Tuning a minibinder against a CdiI immunity protein

The target is a CdiI immunity protein domain-containing protein from Micromonospora, possibly just one domain of it. The site is a set of helices and adjoining loops, where aromatic and leucine side chains lie among acidic ones.

Target sequence: MPFETLTYLAQWFHQDYDLLAPTPADLVRDFLATEEPQTVEELRRDLDQLAATDPTEEEVRALWLDHARSSYDPVQHGSSYLEWIRQIREIVAAGS

Starting binder, 78 residues: SEEEEEAEELIEEIEEILEEEEDLTDEEAELLKRIRRLLRYVIDMIRSGFFRLYLRVIIRKMRRKLRKLRRAVRRRRQ

Co-folded model of the target and the binder:
């Protein structure tokens, strides 16, 4: 299954995800600080692979909301799906 | 699994508090219900065969929040 680890990350954006971290970016940071190096590397590869497809907003939306069933919609919080993926990639790069 | 059992125990503790504590604020009761909902989601993830280390962190965070809430309730009753 492509994007397995990105999907796993997205699943933790449950409707009560603010109980896990103060912001979506903080949740990503907490996930990275906790998971095994292999899982973090898998996430990095998923993100790089997704970016290489040059996805549309709708393709990322479908992955993040429909496939992964995330309850965090970046568009409703003043961002975009592409901006959110770029932000996750930046956070992963900064933690490496 | 140990994680599933721990999450179930926390849910039972929450249910007892919601049922028995007469002095819960609306905010405290809502927080307990939200913690319970997230723990049920954790159990669903475990039962689906999906387990990675972050799941343990979620359980630990929820236990910590529950302990903090219980301490606040106890202080108020003194």
């Amino acid at each position: 299954m492509p994007f397995e680890t990105l999907t796993y990350l997205a699943q933790w954006f449950h409707q009560d995800y603010d109980l896990l971290a103060p912001t979506p970016a903080d949740l990503v940071r907490d996930f990275l600080a906790t998971e095994e190096p292999q899982t973090v590397e898998e996430l990095r590869r998923d993100l790089d692979q997704l970016a290489a497809t040059d996805p549309t907003e709708e393709e990322v939306r479908a992955l993040w909301l429909d496939h992964a069933r995330s309850s965090y919609d970046p568009v409703q919080h003043g961002s975009s799906y592409l901006e959110w993926i770029r932000q996750i990639r930046e956070i992963v790069a900064a933690g490496s | 699994s140990e994680e599933e059992e721990e999450a179930e125990e926390l849910i039972e503790e929450i249910e007892e508090i919601l049922e028995e504590e007469e002095d819960l604020t609306d905010e405290e009761a809502e927080l307990l219900k939200r913690i319970r909902r997230l723990l049920r989601y954790v159990i669903d993830m475990i039962r689906s065969g999906f387990f990675r280390l972050y799941l343990r962190v979620i359980i630990r965070k929820m236990r910590r929040k529950l302990r903090k809430l219980r301490r606040a309730v106890r202080r108020r009753r003194q």

The binder meets the site with its second and third helices and the loop between them. Each candidate mutates the binder and is compared with the running best, initially the starting design. All structures and outcomes here come from computation, not from binding experiments.

What does Leu69Val do in the third helix? The predicted stability of the complex is essentially unchanged. Neither side chain makes steady contact with the target, so the interface has little to gain or lose, and leucine stays.

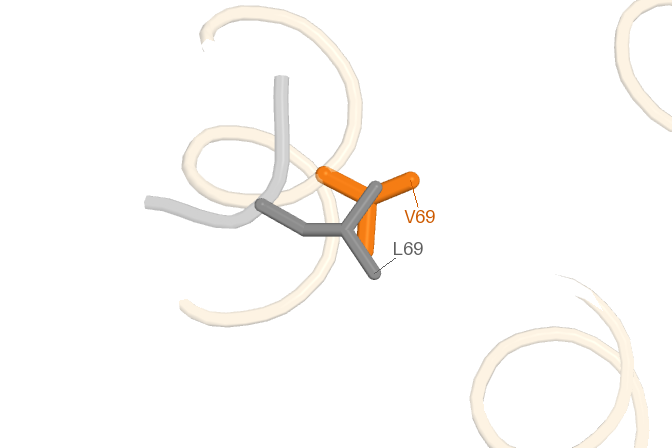
Leu69Val, with no target residue near enough to draw; close-ups show the old side chain in gray, the new in orange and target residues in blue. The close-ups each come from a single predicted structure, whose polar contacts are dashed; the text follows the consensus of the predictions, so the two can differ.

How does Tyr41Gly fare in the second helix? It is expected to be a weaker binder and is dropped. Tyrosine hydrogen-bonds to the backbone of the target's Gln11 and rests against Trp12 and His14. Glycine does none of this, and the binder's Met45, Leu53 and Tyr54 also lose some packing. The missing ring is the likely cause, though glycine may loosen the helix too.

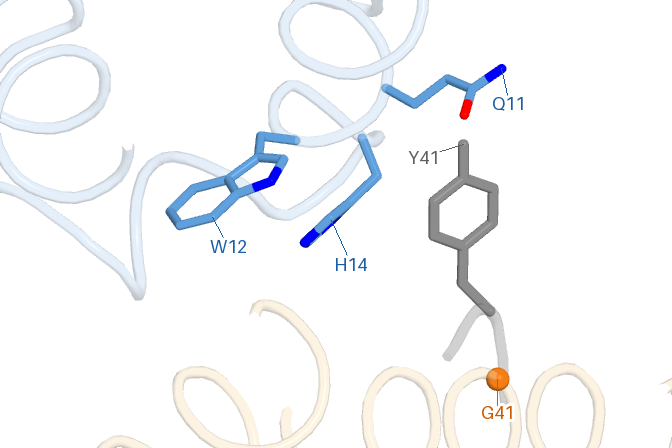
Tyr41Gly with target residues Gln11, Trp12 and His14.

What about Leu38Tyr, one turn away? It is computed to be neutral, so leucine remains. Tyrosine keeps leucine's contacts with the target's His14 and Leu20, gives up Leu19, reaches Asp16 and Trp12, and hydrogen-bonds to the Trp12 backbone. The binder's Lys65 also gains a hydrogen bond to the Leu19 backbone. Burying polar groups costs them their water, which may offset these gains.

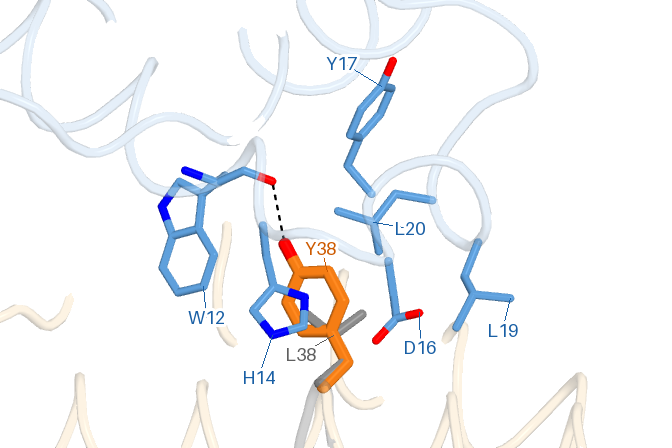
Leu38Tyr with target residues Trp12, His14, Asp16, Leu19 and Leu20.

How does the third helix take Leu55Phe? The mutation is predicted to destabilize the complex and is not kept. Leucine sits against the target's Trp12, whereas phenylalanine finds no steady partner, and the binder's Met45, Leu53 and Tyr54 lose packing as well. The larger, rigid ring probably fits this space poorly.

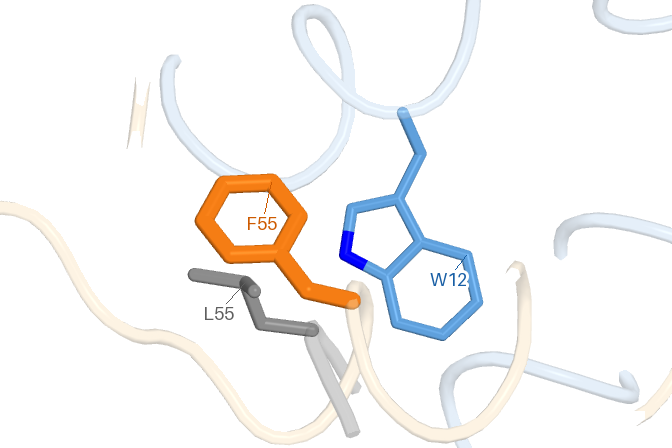
Leu55Phe with the target's Trp12.

What happens with Arg34Asn? This candidate is expected to be a much weaker binder and is discarded. From the second helix, arginine forms salt bridges with the target's Asp16 and Asp18 and lies against Leu19. Short, neutral asparagine only grazes Asp16 and Leu19. The binder's Leu38, Tyr41 and Met45 also lose contacts, although Tyr54 gains some. This acidic patch appears to need arginine's charge and reach.

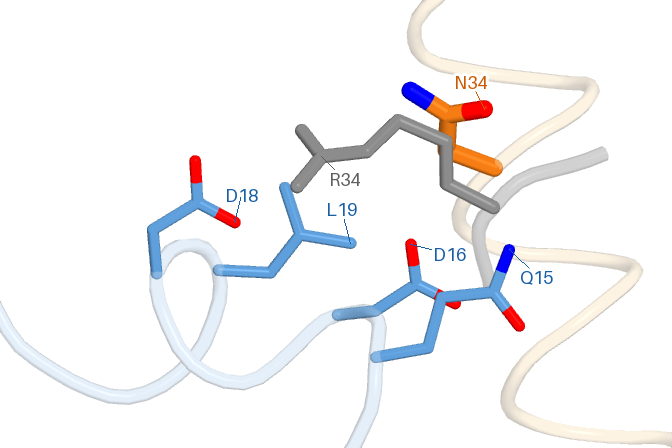
Arg34Asn with target residues Asp16, Asp18 and Leu19.

And Arg37Tyr, on the next turn? It is computed to be unfavorable, so arginine stays. Arginine leans on the target's Gln15 and pairs with Asp16, which uncharged tyrosine merely brushes. The binder's Arg34 and Leu38 lose some packing, and Tyr41 loses its hydrogen bond, suggesting that the salt bridge helps seat this whole stretch of helix.

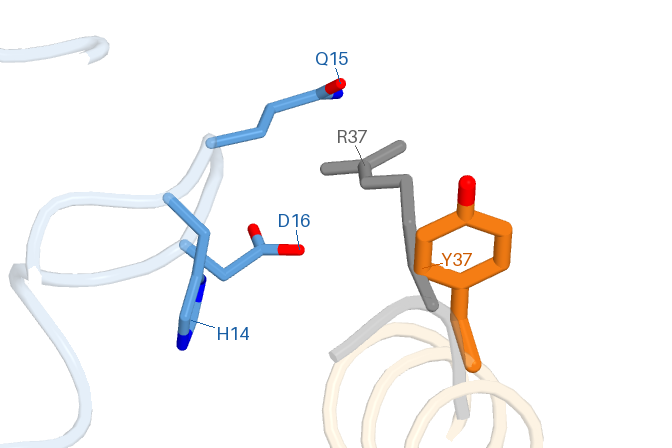
Arg37Tyr with target residues His14, Gln15 and Asp16.

What comes of Val57Ala in the third helix? It is predicted to stabilize the complex and becomes the running best. Valine presses on the target's Thr34, while alanine hardly reaches it, so the contacts do not explain the gain. Alanine's greater preference for helices may contribute.

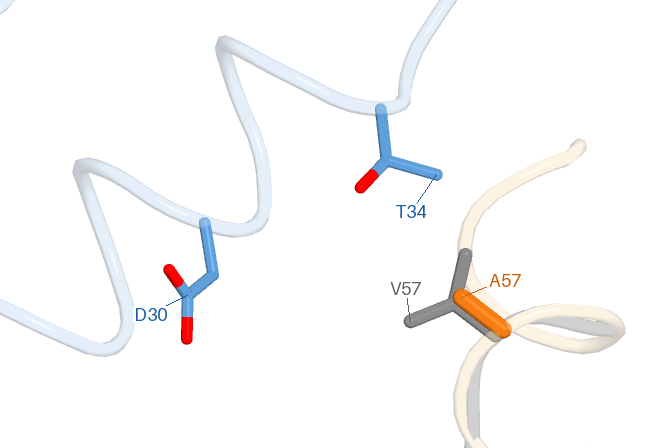
Val57Ala with target residues Asp30 and Thr34.

With Ala57 in place, what does Tyr54Gly do? The candidate is expected to be a stronger binder and takes over as the running best. Tyrosine lies against the target's Trp12, Asp30, Phe31, Thr34 and Glu35, but glycine retains only the backbone hydrogen bond to Glu35. The binder's Leu55 now meets the target's Tyr8 and Ala57 settles onto Thr34, while Tyr41, Val42 and Met45 come away from Trp12. So much lost packing makes the gain hard to explain, but removing the ring may let the third helix sit more comfortably.

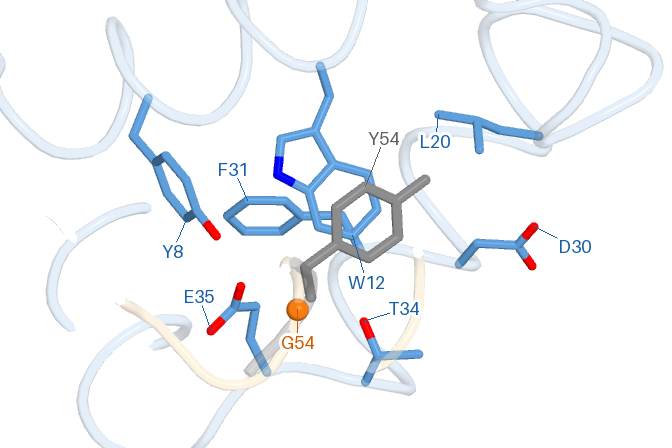
Tyr54Gly with target residues Trp12, Asp30, Phe31, Thr34 and Glu35.

On this Gly54 and Ala57 background, does Ile35Met matter? Predicted binding holds steady, and isoleucine stays. From this second-helix position, either side chain only skims the target's Leu19.

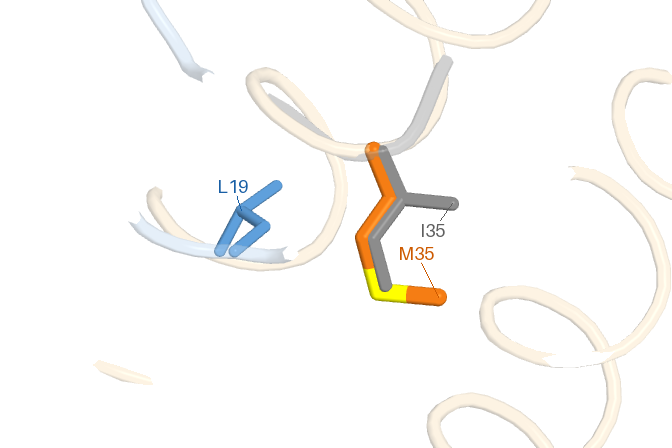
Ile35Met with the target's Leu19.

What about Phe50Val in the loop? It is computed to be neutral and is not adopted. Phenylalanine lightly touches the target's Glu4, Tyr8 and Gln11, while valine sits more firmly on Tyr8 alone, apparently an even trade.

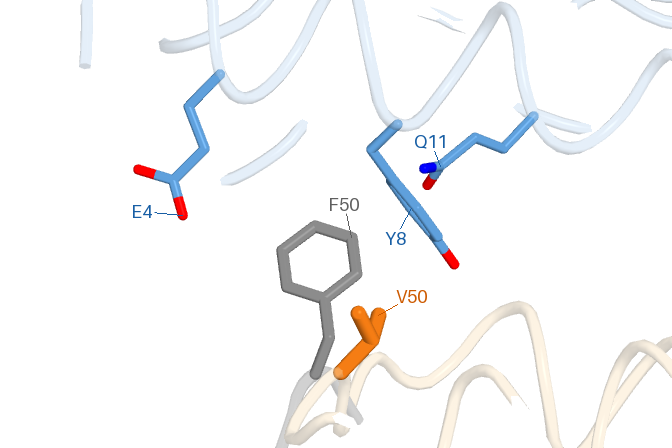
Phe50Val with target residues Glu4, Tyr8 and Gln11.

How does Lys61Val play out in the third helix? It is expected to bind about as well, and lysine remains. Lysine forms a salt bridge with the target's Asp30, lies on Leu20 and hydrogen-bonds to its backbone. Valine just grazes Leu19. The contacts would suggest a penalty, so this salt bridge may add little overall.

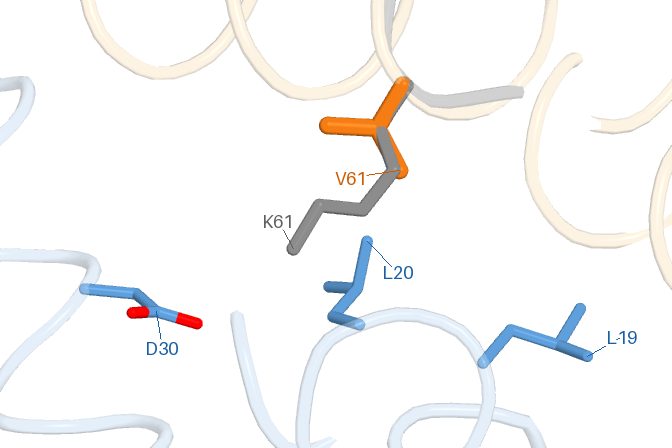
Lys61Val with target residues Leu19, Leu20 and Asp30.

What does Phe51Pro do to the loop? The complex is predicted to be about as stable, and the mutation is left out. Phenylalanine has no steady target contact, whereas proline rests on the target's Tyr8 and hydrogen-bonds to it through the binder backbone. Meanwhile, the binder's Arg52 loses its hydrogen bond to the target's Thr39 and salt bridge with Glu42. These changes plausibly cancel.

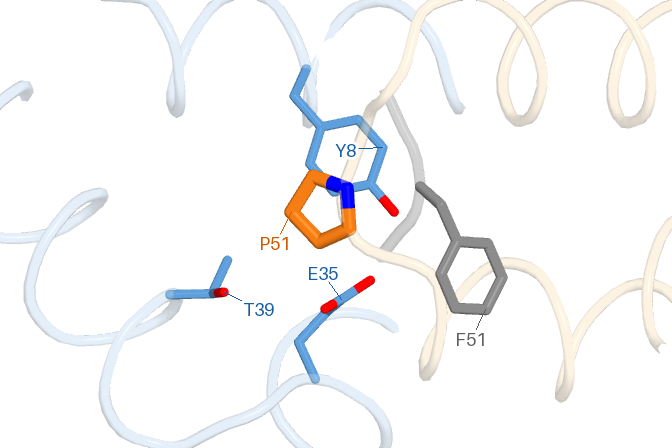
Phe51Pro with target residues Tyr8, Glu35 and Thr39.

And Leu53Ser, at the start of the third helix? The computed effect is negligible, so leucine stays. It rests against the target's Glu36, while serine only brushes Thr34, Glu35 and Glu36. Hydrophobic packing against an acidic side chain is probably worth little here.

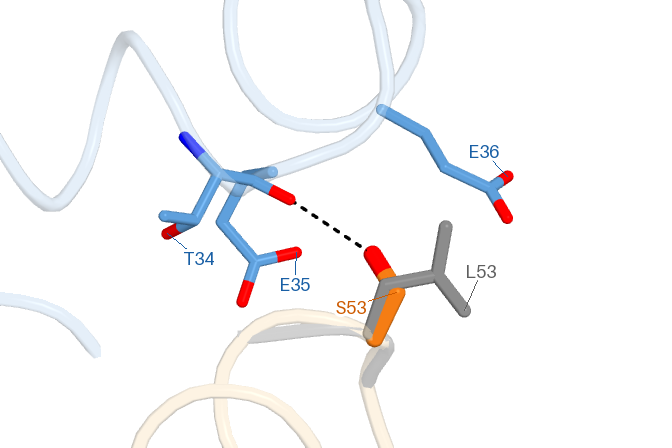
Leu53Ser with target residues Thr34, Glu35 and Glu36.

What happens with Arg34Thr? It is predicted to destabilize the complex and is set aside. Threonine keeps the packing against the target's Asp16 and Leu19 but loses the salt bridges to Asp16 and Asp18. Together with the asparagine result, this points to charge pairing as arginine's main contribution.

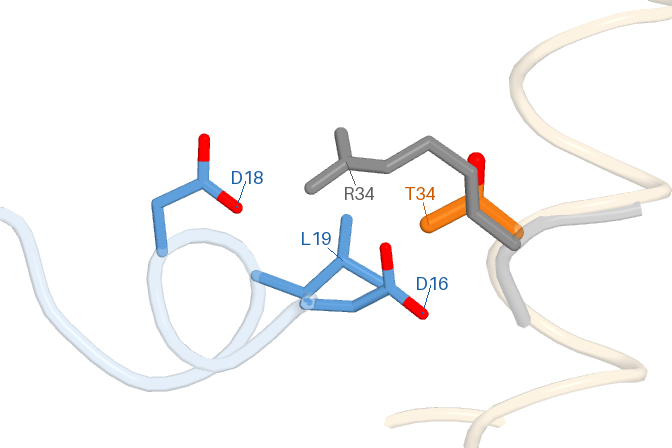
Arg34Thr with target residues Asp16, Asp18 and Leu19.

Does Leu31Gln make a difference? It is computed to be neutral, and leucine is retained. Both residues make only glancing contact with the target's Leu19, so polarity seems to matter little at this second-helix position.

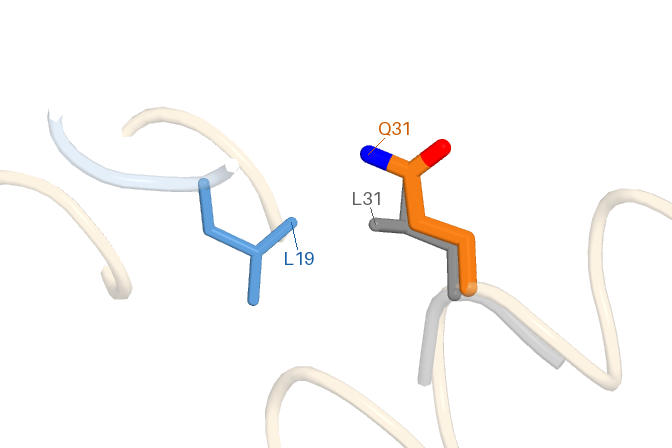
Leu31Gln with the target's Leu19.

How does Leu38Tyr fare alongside Gly54 and Ala57? Predicted binding is again level, and it is not carried forward. Tyrosine trades the target's Leu19 for Asp16 and a hydrogen bond to the Trp12 backbone, keeping His14 and Leu20. The binder's Met62 gains contact with Leu20, and Lys65 bonds to the Leu19 backbone. Once more, added contacts bring no computed benefit.

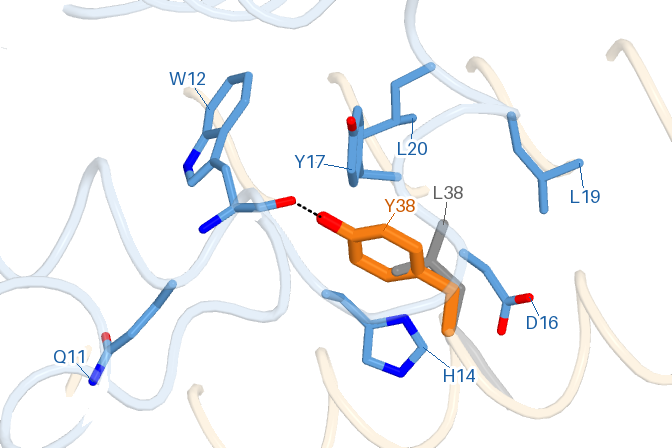
Leu38Tyr with target residues Trp12, His14, Asp16, Leu19 and Leu20.

The best design overall is Tyr54Gly/Val57Ala. It is expected to be a much stronger binder than the starting design, and its interface is predicted with confidence.

Final binder: SEEEEEAEELIEEIEEILEEEEDLTDEEAELLKRIRRLLRYVIDMIRSGFFRLGLRAIIRKMRRKLRKLRRAVRRRRQ

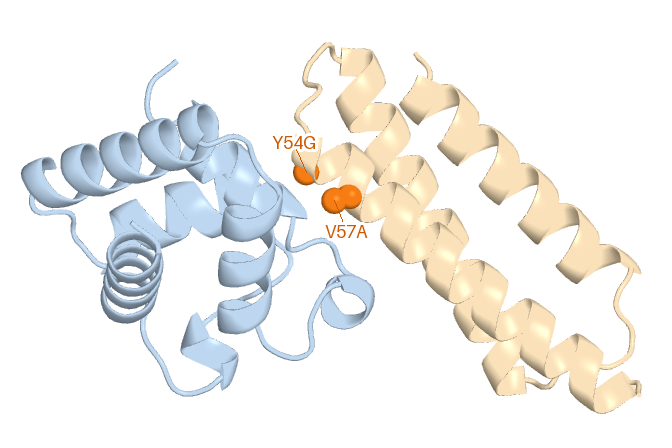
The final complex, with the target in pale blue, the binder in pale orange and side chains that differ from the start as orange spheres.

What does this target want? The predictions favor long, positive side chains at binder positions 34 and 37, where arginines meet the target's acidic Asp16 and Asp18 patch. They favor tyrosine at 41 against the target's Gln11 and His14, leucine over phenylalanine at 55, and either leucine or tyrosine at 38. Near the target's Thr34 and Glu35, they prefer small residues: glycine at 54 and alanine at 57. The binder's Met45, Arg52, Ile58, Met62 and Lys65 complete the modelled interface but are never mutated, while positions 31, 35, 50, 51, 53, 61 and 69 tolerate the substitutions tried. The predictions argue against neutralizing Arg34 or Arg37, stripping the ring from Tyr41, or placing bulky aromatics at 54 and 55.